Mutating a minibinder against an amidohydrolase family protein from Gammaproteobacteria

Target sequence: MLVFWDKVNELNVPVYLHPREPLEGPARGIYTGYESLIGSAWGFAQETAVHAIRLMMSGLFDRYPNLNLVLGHLGVGLVHMLPSTQHRIYRQRFGCGLGKAEKPLMHYLQNNFIVTTSGHFNTHSLNNAIEVMGADRVMFSVDYPYED

Starting binder sequence: MASAEELERFMDSLGPNAFIELEILPLEPGDQRTIRFFRRNPDDGSVQLLAVWRTLDDGGFSAEIFALDRSN

The two are predicted to dock like this:
């Protein structure tokens, strides 16, 4: 994977995190009886958000401080939740802390991510995303590849 | 199977209209990652899948290459 990220960083090629359903097992099981939530309604955003945080905690953006990743749905909930998530991790006395991250997670959200209106658009969420991310990191109607 | 050098060489062929879709299996350390390479045609906005690369646990790759980006 280091070769991949080295080239992404060198070429400045856009990278989109692809949403997908939870895998079979405990993560999918919470949707039993409520399967309307699994896909684009909720489950895609939850899976993508976890992966974005895992990438922040991996130290990826400390190795590549100018790298940018693209998130649909105005950031898949991270704009609202990441401050609380970081605060709770910081207060824990067990687990991996922030992992290999050298900076607050909000630093990576605001400097290494671009959010788009794909899949969702309303004025309130858009204004909040602009306030948190800055207007230069919010994009309208990004042509995100969708499988047909 | 493909090597890191082969991935590097493939990525060097990418033009300015290329983009990448990264798919990660959630919650599994060392997950096999699926990397899809696309090109957007600047004339009509159509999207072409160029290749699918998957990381393997042994540090290698599996690759399916459908086209090379000819814009460079």
């Amino acid at each position: 994977m280091l070769v991949f990220w080295d080239k992404v960083n060198e070429l400045n090629v856009p990278v989109y995190l692809h949403p997908r359903e939870p895998l079979e097992g405990p993560a999918r099981g919470i949707y039993t009886g409520y399967e309307s939530l699994i896909g684009s309604a909720w489950g895609f955003a939850q899976e993508t958000a976890v992966h974005a945080i895992r990438l922040m905690m991996s130290g990826l953006f400390d190795r590549y401080p100018n790298l940018n990743l693209v998130l649909g749905h105005l950031g898949v909930g991270l704009v609202h939740m990441l401050p609380s998530t970081q605060h709770r991790i910081y207060r824990q006395r067990f687990g991996c802390g922030l992992g290999k991250a050298e900076k607050p997670l909000m630093h990576y959200l605001q400097n290494n991510f671009i959010v788009t209106t794909s899949g969702h658009f309303n004025t309130h969420s858009l204004n909040n995303a602009i306030e948190v991310m800055g207007a230069d990191r919010v994009m309208f109607s990004v042509d995100y590849p969708y499988e047909d | 199977m493909a090597s890191a050098e082969e991935l590097e060489r493939f990525m060097d062929s990418l033009g300015p209209n290329a983009f990448i879709e990264l798919e990660i299996l959630p919650l599994e350390p060392g997950d096999q990652r699926t990397i899809r390479f696309f090109r957007r045609n600047p004339d009509d906005g159509s999207v072409q899948l160029l290749a699918v690369w998957r990381t393997l646990d042994d540090g290698g790759f599996s690759a399916e290459i459908f086209a090379l980006d000819r814009s460079n």

All structures and binding effects described here come from computation rather than measurement.

Binder I20, in the first strand, touches target F4, V13 and V15 and forms backbone hydrogen bonds with target P14 and Y16. Where does I20->V stand against the starting design in predicted binding?

Result: Far behind. The variant has no reliably modelled binding position. Valine is just one carbon smaller, which suggests that this hydrophobic patch needs the full reach of isoleucine.

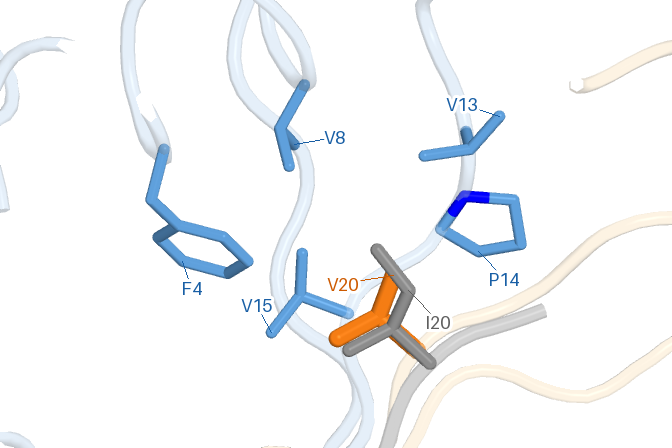
The I20->V site with target F4, V8, V13, P14 and V15, showing the old side chain in gray, the new one in orange and target residues in blue. In every panel, a dashed line is a polar contact in that particular model; the discussion ignores those that don't recur across predictions.

Binder L22, on the same strand, lies against target W5 and L17, its backbone bonded to target Y16 and H18. Is it fair to claim that L22->K is a better predicted binder than the starting design?

Result: No, it is predicted to bind far worse, and its placement is uncertain. Lysine probably pays heavily for bringing a charge among nonpolar side chains.

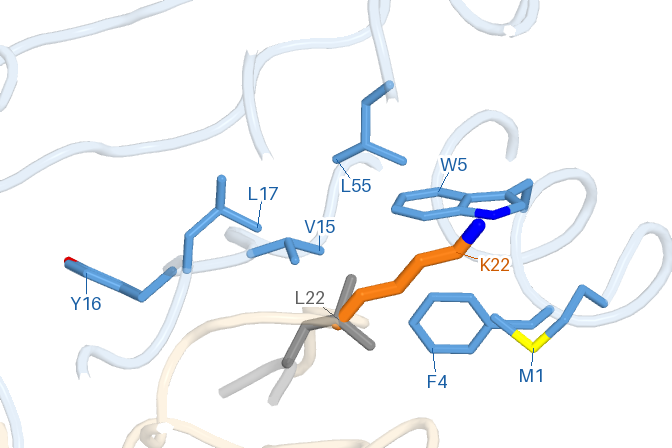
L22->K laid onto the earlier design's pose, near target F4, W5, V15 and L17.

Binder F37, in the second strand, touches target F4. How does F37->W look for binding?

Result: Very poor, with predicted binding deteriorating sharply. No dependable complex emerges. The larger ring may crowd target F4 or disturb the binder's own core.

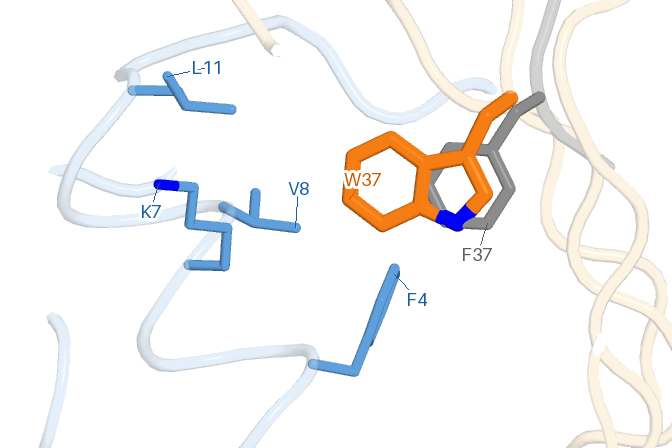
F37->W with target F4, K7, V8 and L11.

Binder A4, in the first helix, rests against target V3. What happens to affinity with A4->D?

Result: Predicted affinity holds steady, and the starting design stays. Aspartate only grazes target V3, while binder W53 and F61 gain contact with target F4. The site is probably exposed enough to tolerate a charge.

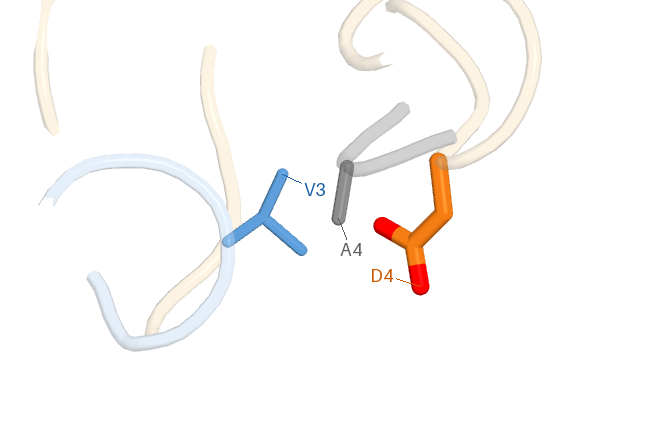
A4->D beside target V3.

Binder M11, further along that helix, touches target F4 and K7. Would M11->I tighten or loosen the grip on the target?

Result: Loosen it greatly, in the prediction, leaving no trustworthy bound arrangement. Methionine is long and flexible, whereas isoleucine branches near the backbone and may be unable to fit around target F4.

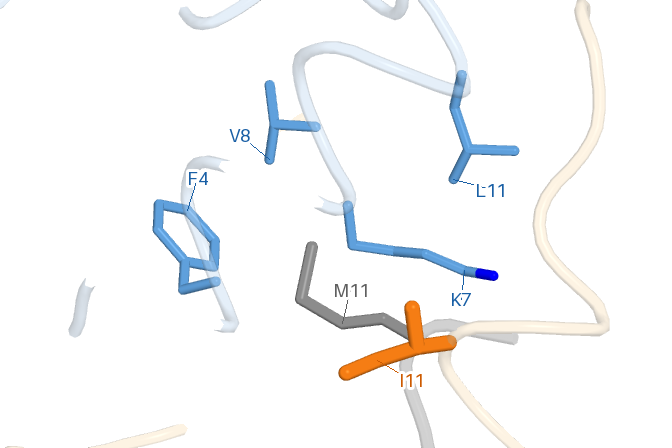
M11->I with target F4, K7, V8 and L11.

Binder L25, in the first strand, lies against target R20. Would L25->R bind more weakly than the starting design, or more strongly?

Result: More weakly, as modelled. The arginine touches target L23 in place of R20, and binder W53 and F61 meet target F4. Repulsion from the positive target R20 is a plausible cause.

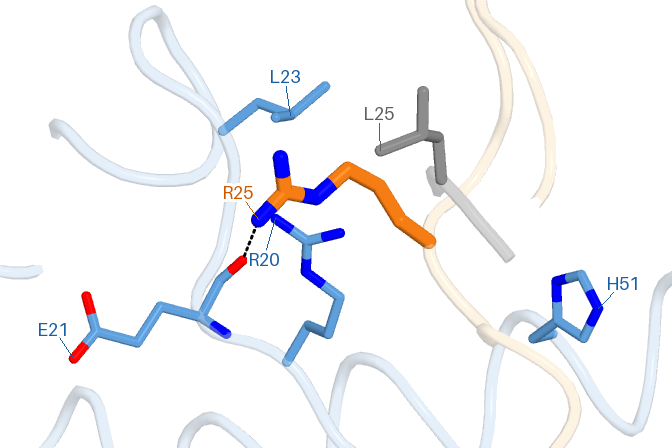
L25->R with target R20, E21, L23 and H51.

Binder E21, in the first strand, touches target H18. Where does E21->L stand relative to the starting design?

Result: Ahead in predicted binding, so it becomes the best design so far. Leucine keeps the contact with target H18 and adds target Y16 and Y146. These rings probably suit a nonpolar neighbor better than a carboxylate, which is costly to strip of water.

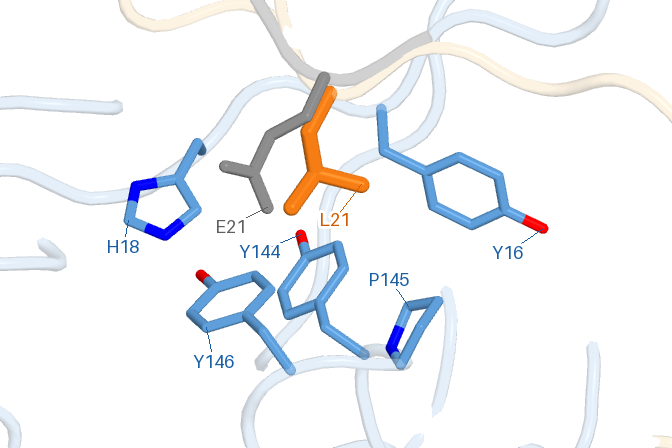
E21->L with target Y16, H18, Y144, P145 and Y146.

The new binder L21 sits among target Y16, H18 and Y146. Would you agree that L21->V is a better predicted binder than the best design so far?

Result: No, the predictions are about equal, and leucine stays. Valine retains target H18 and Y146 but misses Y16. Elsewhere, binder I24 and R40 gain hydrogen bonds to the backbone of target H18 and D143, respectively, while binder L22 loses target V15. Nonpolar character seems to matter more than exact length here.

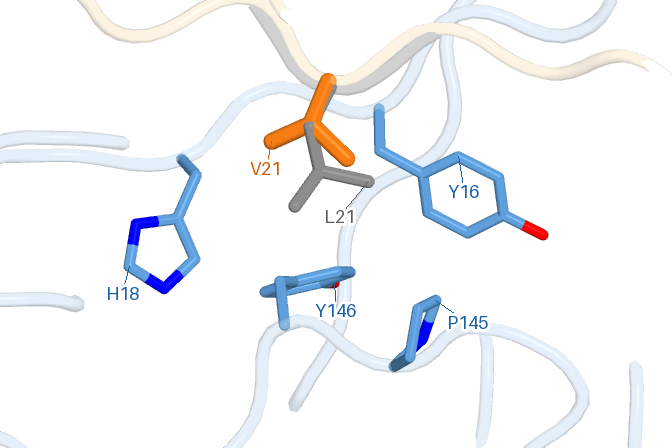
L21->V with target Y16, H18, P145 and Y146.

Binder T55, in the third strand, touches target M1. What is the outlook for binding with T55->Y?

Result: Poor, as predicted binding declines. Tyrosine keeps the contact and hydrogen-bonds to the backbone of target M1. Binder L14 gains target V13, and binder F37 and W53 gain target F4, but binder A4 and L7 lose target V3 and F4, respectively. The bulky ring may shift the binder enough to unseat part of its helix.

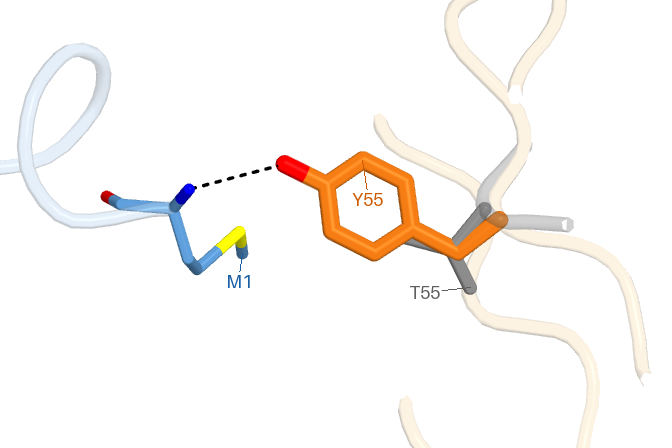
T55->Y beside target M1.

Binder P26, in the first strand, touches target L23. How does affinity respond to P26->V?

Result: Predicted affinity rises, and this variant, which also carries E21->L, becomes the best design so far. Valine itself only brushes target H51 and R54, but binder E23 gains a hydrogen bond to target H18 and binder L25 reaches target L23. The benefit may be indirect, since replacing a rigid proline with a strand-favoring residue could let its neighbors settle.

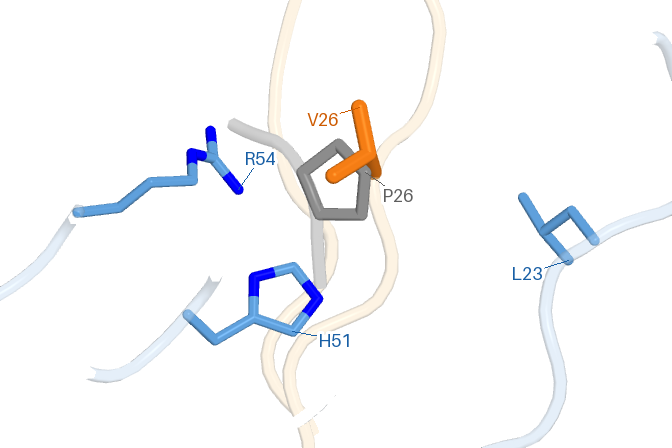
P26->V with target L23, H51 and R54.

Binder I35, in the second strand, contacts target M1 and F4. Does I35->F make the grip tighter or looser?

Result: Looser, according to the prediction. The ring touches target F4 and W5 but gives up M1. In the helix, binder A4, L7 and E8 lose target V3, F4 and K7, respectively. As at position 55, extra bulk seems to displace contacts elsewhere.

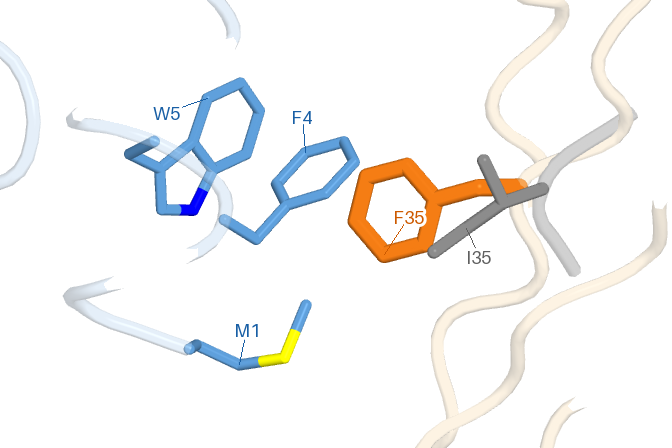
I35->F with target M1, F4 and W5.

Binder N41, in the second strand, has no persistent contact with the target. Would N41->D bind more weakly or more strongly than the best design so far?

Result: Probably neither, as the predictions are roughly equal, and asparagine stays. Aspartate also finds no lasting partner, so its charge likely has little influence on the interface.

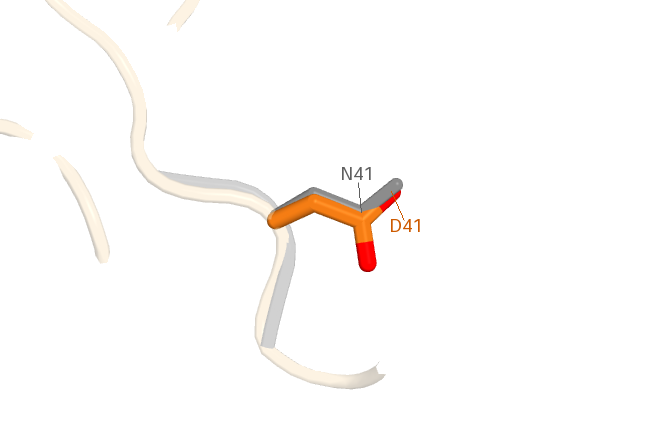
N41->D, with no target residue close enough to be drawn.

Binder R33, in the second strand, touches target M1. Where does R33->N stand against the best design so far?

Result: Level in predicted binding, so arginine stays. Asparagine touches target M1 too, suggesting that this contact needs neither a long side chain nor a positive charge.

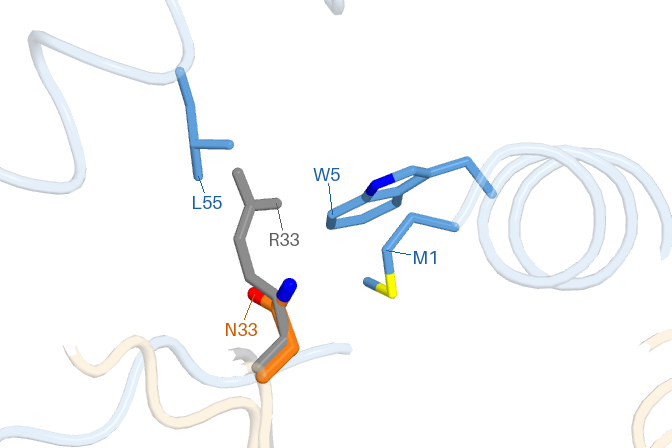
R33->N with target M1, W5 and L55.

Binder F19, in the first strand, lies against target P14, Y16 and P145. Suppose someone claims that F19->L improves predicted binding: do you agree?

Result: Disagree, as it is predicted to bind worse. Leucine retains only target P145, and binder I20 loses its backbone hydrogen bond to target P14. Gains nearby, such as binder L21 with target Y144 and binder F38 with target P145, do not compensate. A flat aromatic ring probably fits these prolines and the tyrosine better.

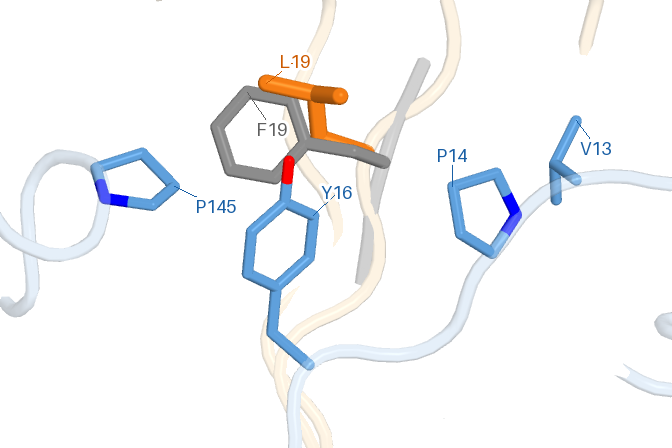
F19->L with target V13, P14, Y16 and P145.

Binder L25 now touches both target R20 and L23. How does L25->H look for binding?

Result: Unremarkable, with predicted binding about unchanged, and leucine stays. Histidine preserves both contacts and adds a hydrogen bond to target R20. Being mostly neutral, it may avoid the repulsion suspected for arginine.

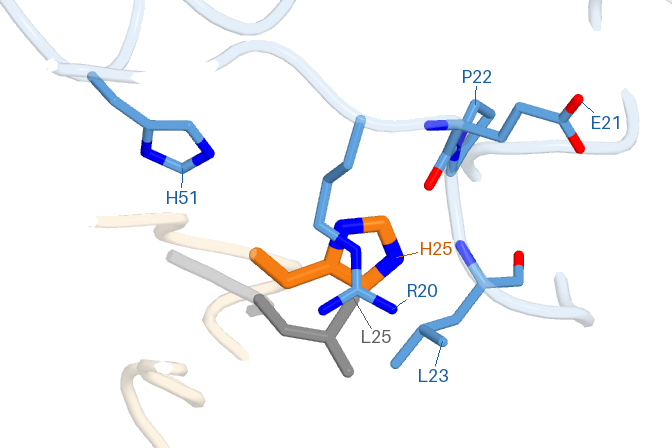
L25->H with target R20, E21, P22, L23 and H51.

Binder F37 makes only glancing contact with target F4 in the best design so far. What happens to affinity when F37->I is introduced?

Result: Predicted affinity falls steeply, and the variant cannot be placed on the target with any certainty. So faint a contact does not explain this. With both larger and smaller replacements faring badly, phenylalanine may be needed to shape the binder's own core.

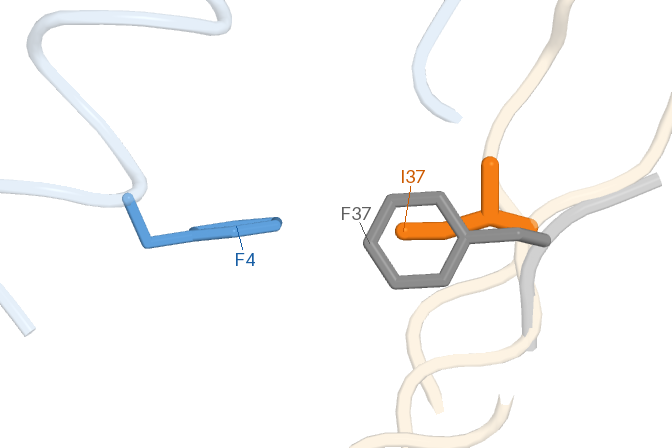
F37->I beside target F4.

Binder L22 touches target W5, V15 and L17, with backbone bonds to target Y16 and H18. Would L22->F tighten or loosen the grip?

Result: Neither, in the prediction, so leucine stays. Phenylalanine keeps the backbone bonds and target W5 and V15, trading target L17 for M1 and F4. Binder E23 loses its hydrogen bond to target H18, and binder I35 loses target M1. Set beside the lysine variant, this suggests a site that accepts different shapes provided they are hydrophobic.

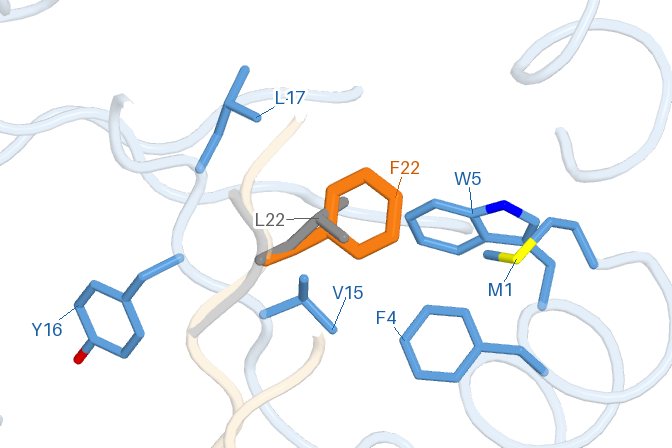
L22->F with target M1, F4, W5, V15, Y16 and L17.

Binder F19 still rests on target P14, Y16 and P145. Would F19->R bind more weakly than the best design so far, or more strongly?

Result: More weakly, by the prediction. Arginine only skims target P145, and the backbone bond between binder I20 and target P14 disappears again, although binder L14, F37 and F38 pick up contacts. Nonpolar leucine and charged arginine share this loss, pointing to the missing ring as the likely cause.

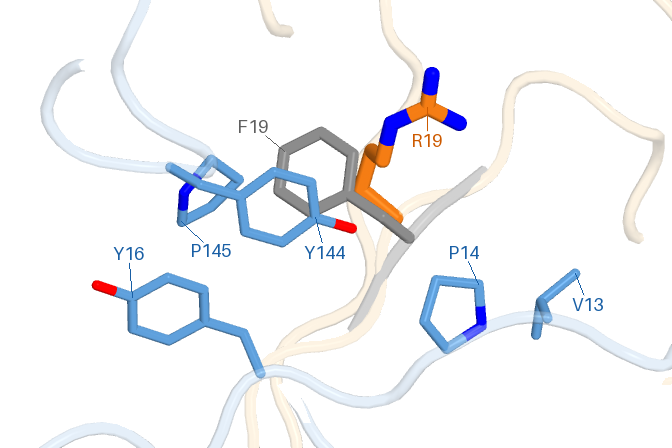
F19->R with target V13, P14, Y16, Y144 and P145.

Binder D12, in the first helix, forms a salt bridge with target K7 and lies near the like-charged target E10. Where does D12->E stand relative to the best design so far?

Result: Level in predicted binding, and aspartate stays. Glutamate keeps the salt bridge, lies against target K7 and is no longer close to target E10. Either acid seems adequate here.

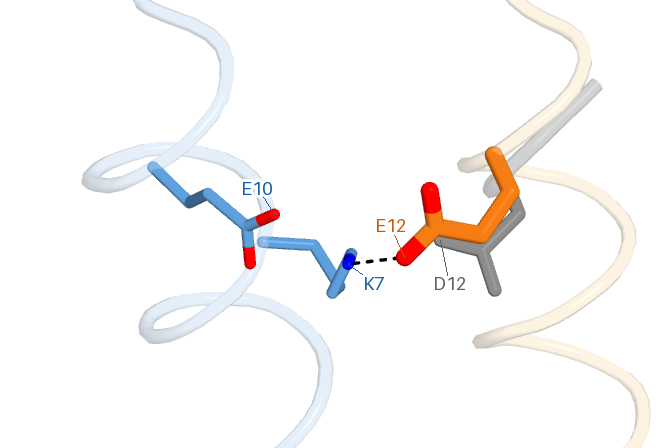
D12->E with target K7 and E10.

The best design overall is E21->L/P26->V, which has a confidently modelled interface and is predicted to bind better than the starting design.

Final binder sequence: MASAEELERFMDSLGPNAFILLEILVLEPGDQRTIRFFRRNPDDGSVQLLAVWRTLDDGGFSAEIFALDRSN

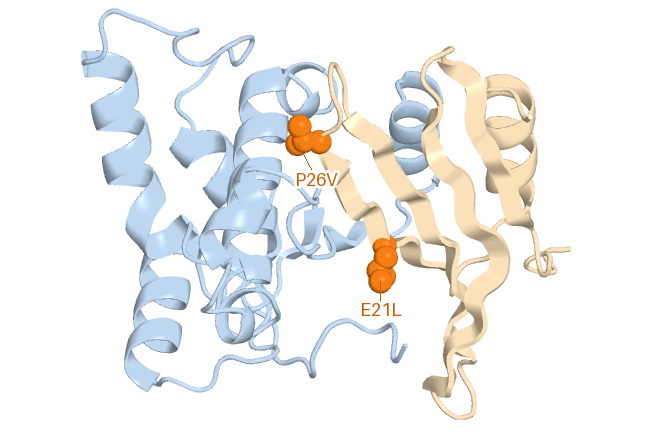
The whole final complex, with the target in pale blue, the binder in pale orange and the side chains that differ from the start as orange spheres.

The predictions favor a binder whose first strand pairs with the backbone of target P14, Y16 and H18, with well-fitted side chains on both faces. On one face, isoleucine at binder position 20 and leucine or phenylalanine at 22 cover the hydrophobic patch around target F4, W5 and V15. On the other, phenylalanine at 19 and leucine or valine at 21 meet the rings around target Y16, P145 and Y146. Further along, leucine or histidine suits position 25, and valine is preferred to proline at 26.

Around target F4, the predictions favor keeping binder M11, I35 and F37. Binder positions 4, 12, 33 and 41 appear more forgiving, though the mutations tried there bring no gain. The changes to avoid are shortening 20, removing the ring at 19, placing a positive charge at 22 or 25, using isoleucine at 11, resizing 37, and adding bulky rings at 35 or 55, where new contacts come at the expense of those made by the binder's helix.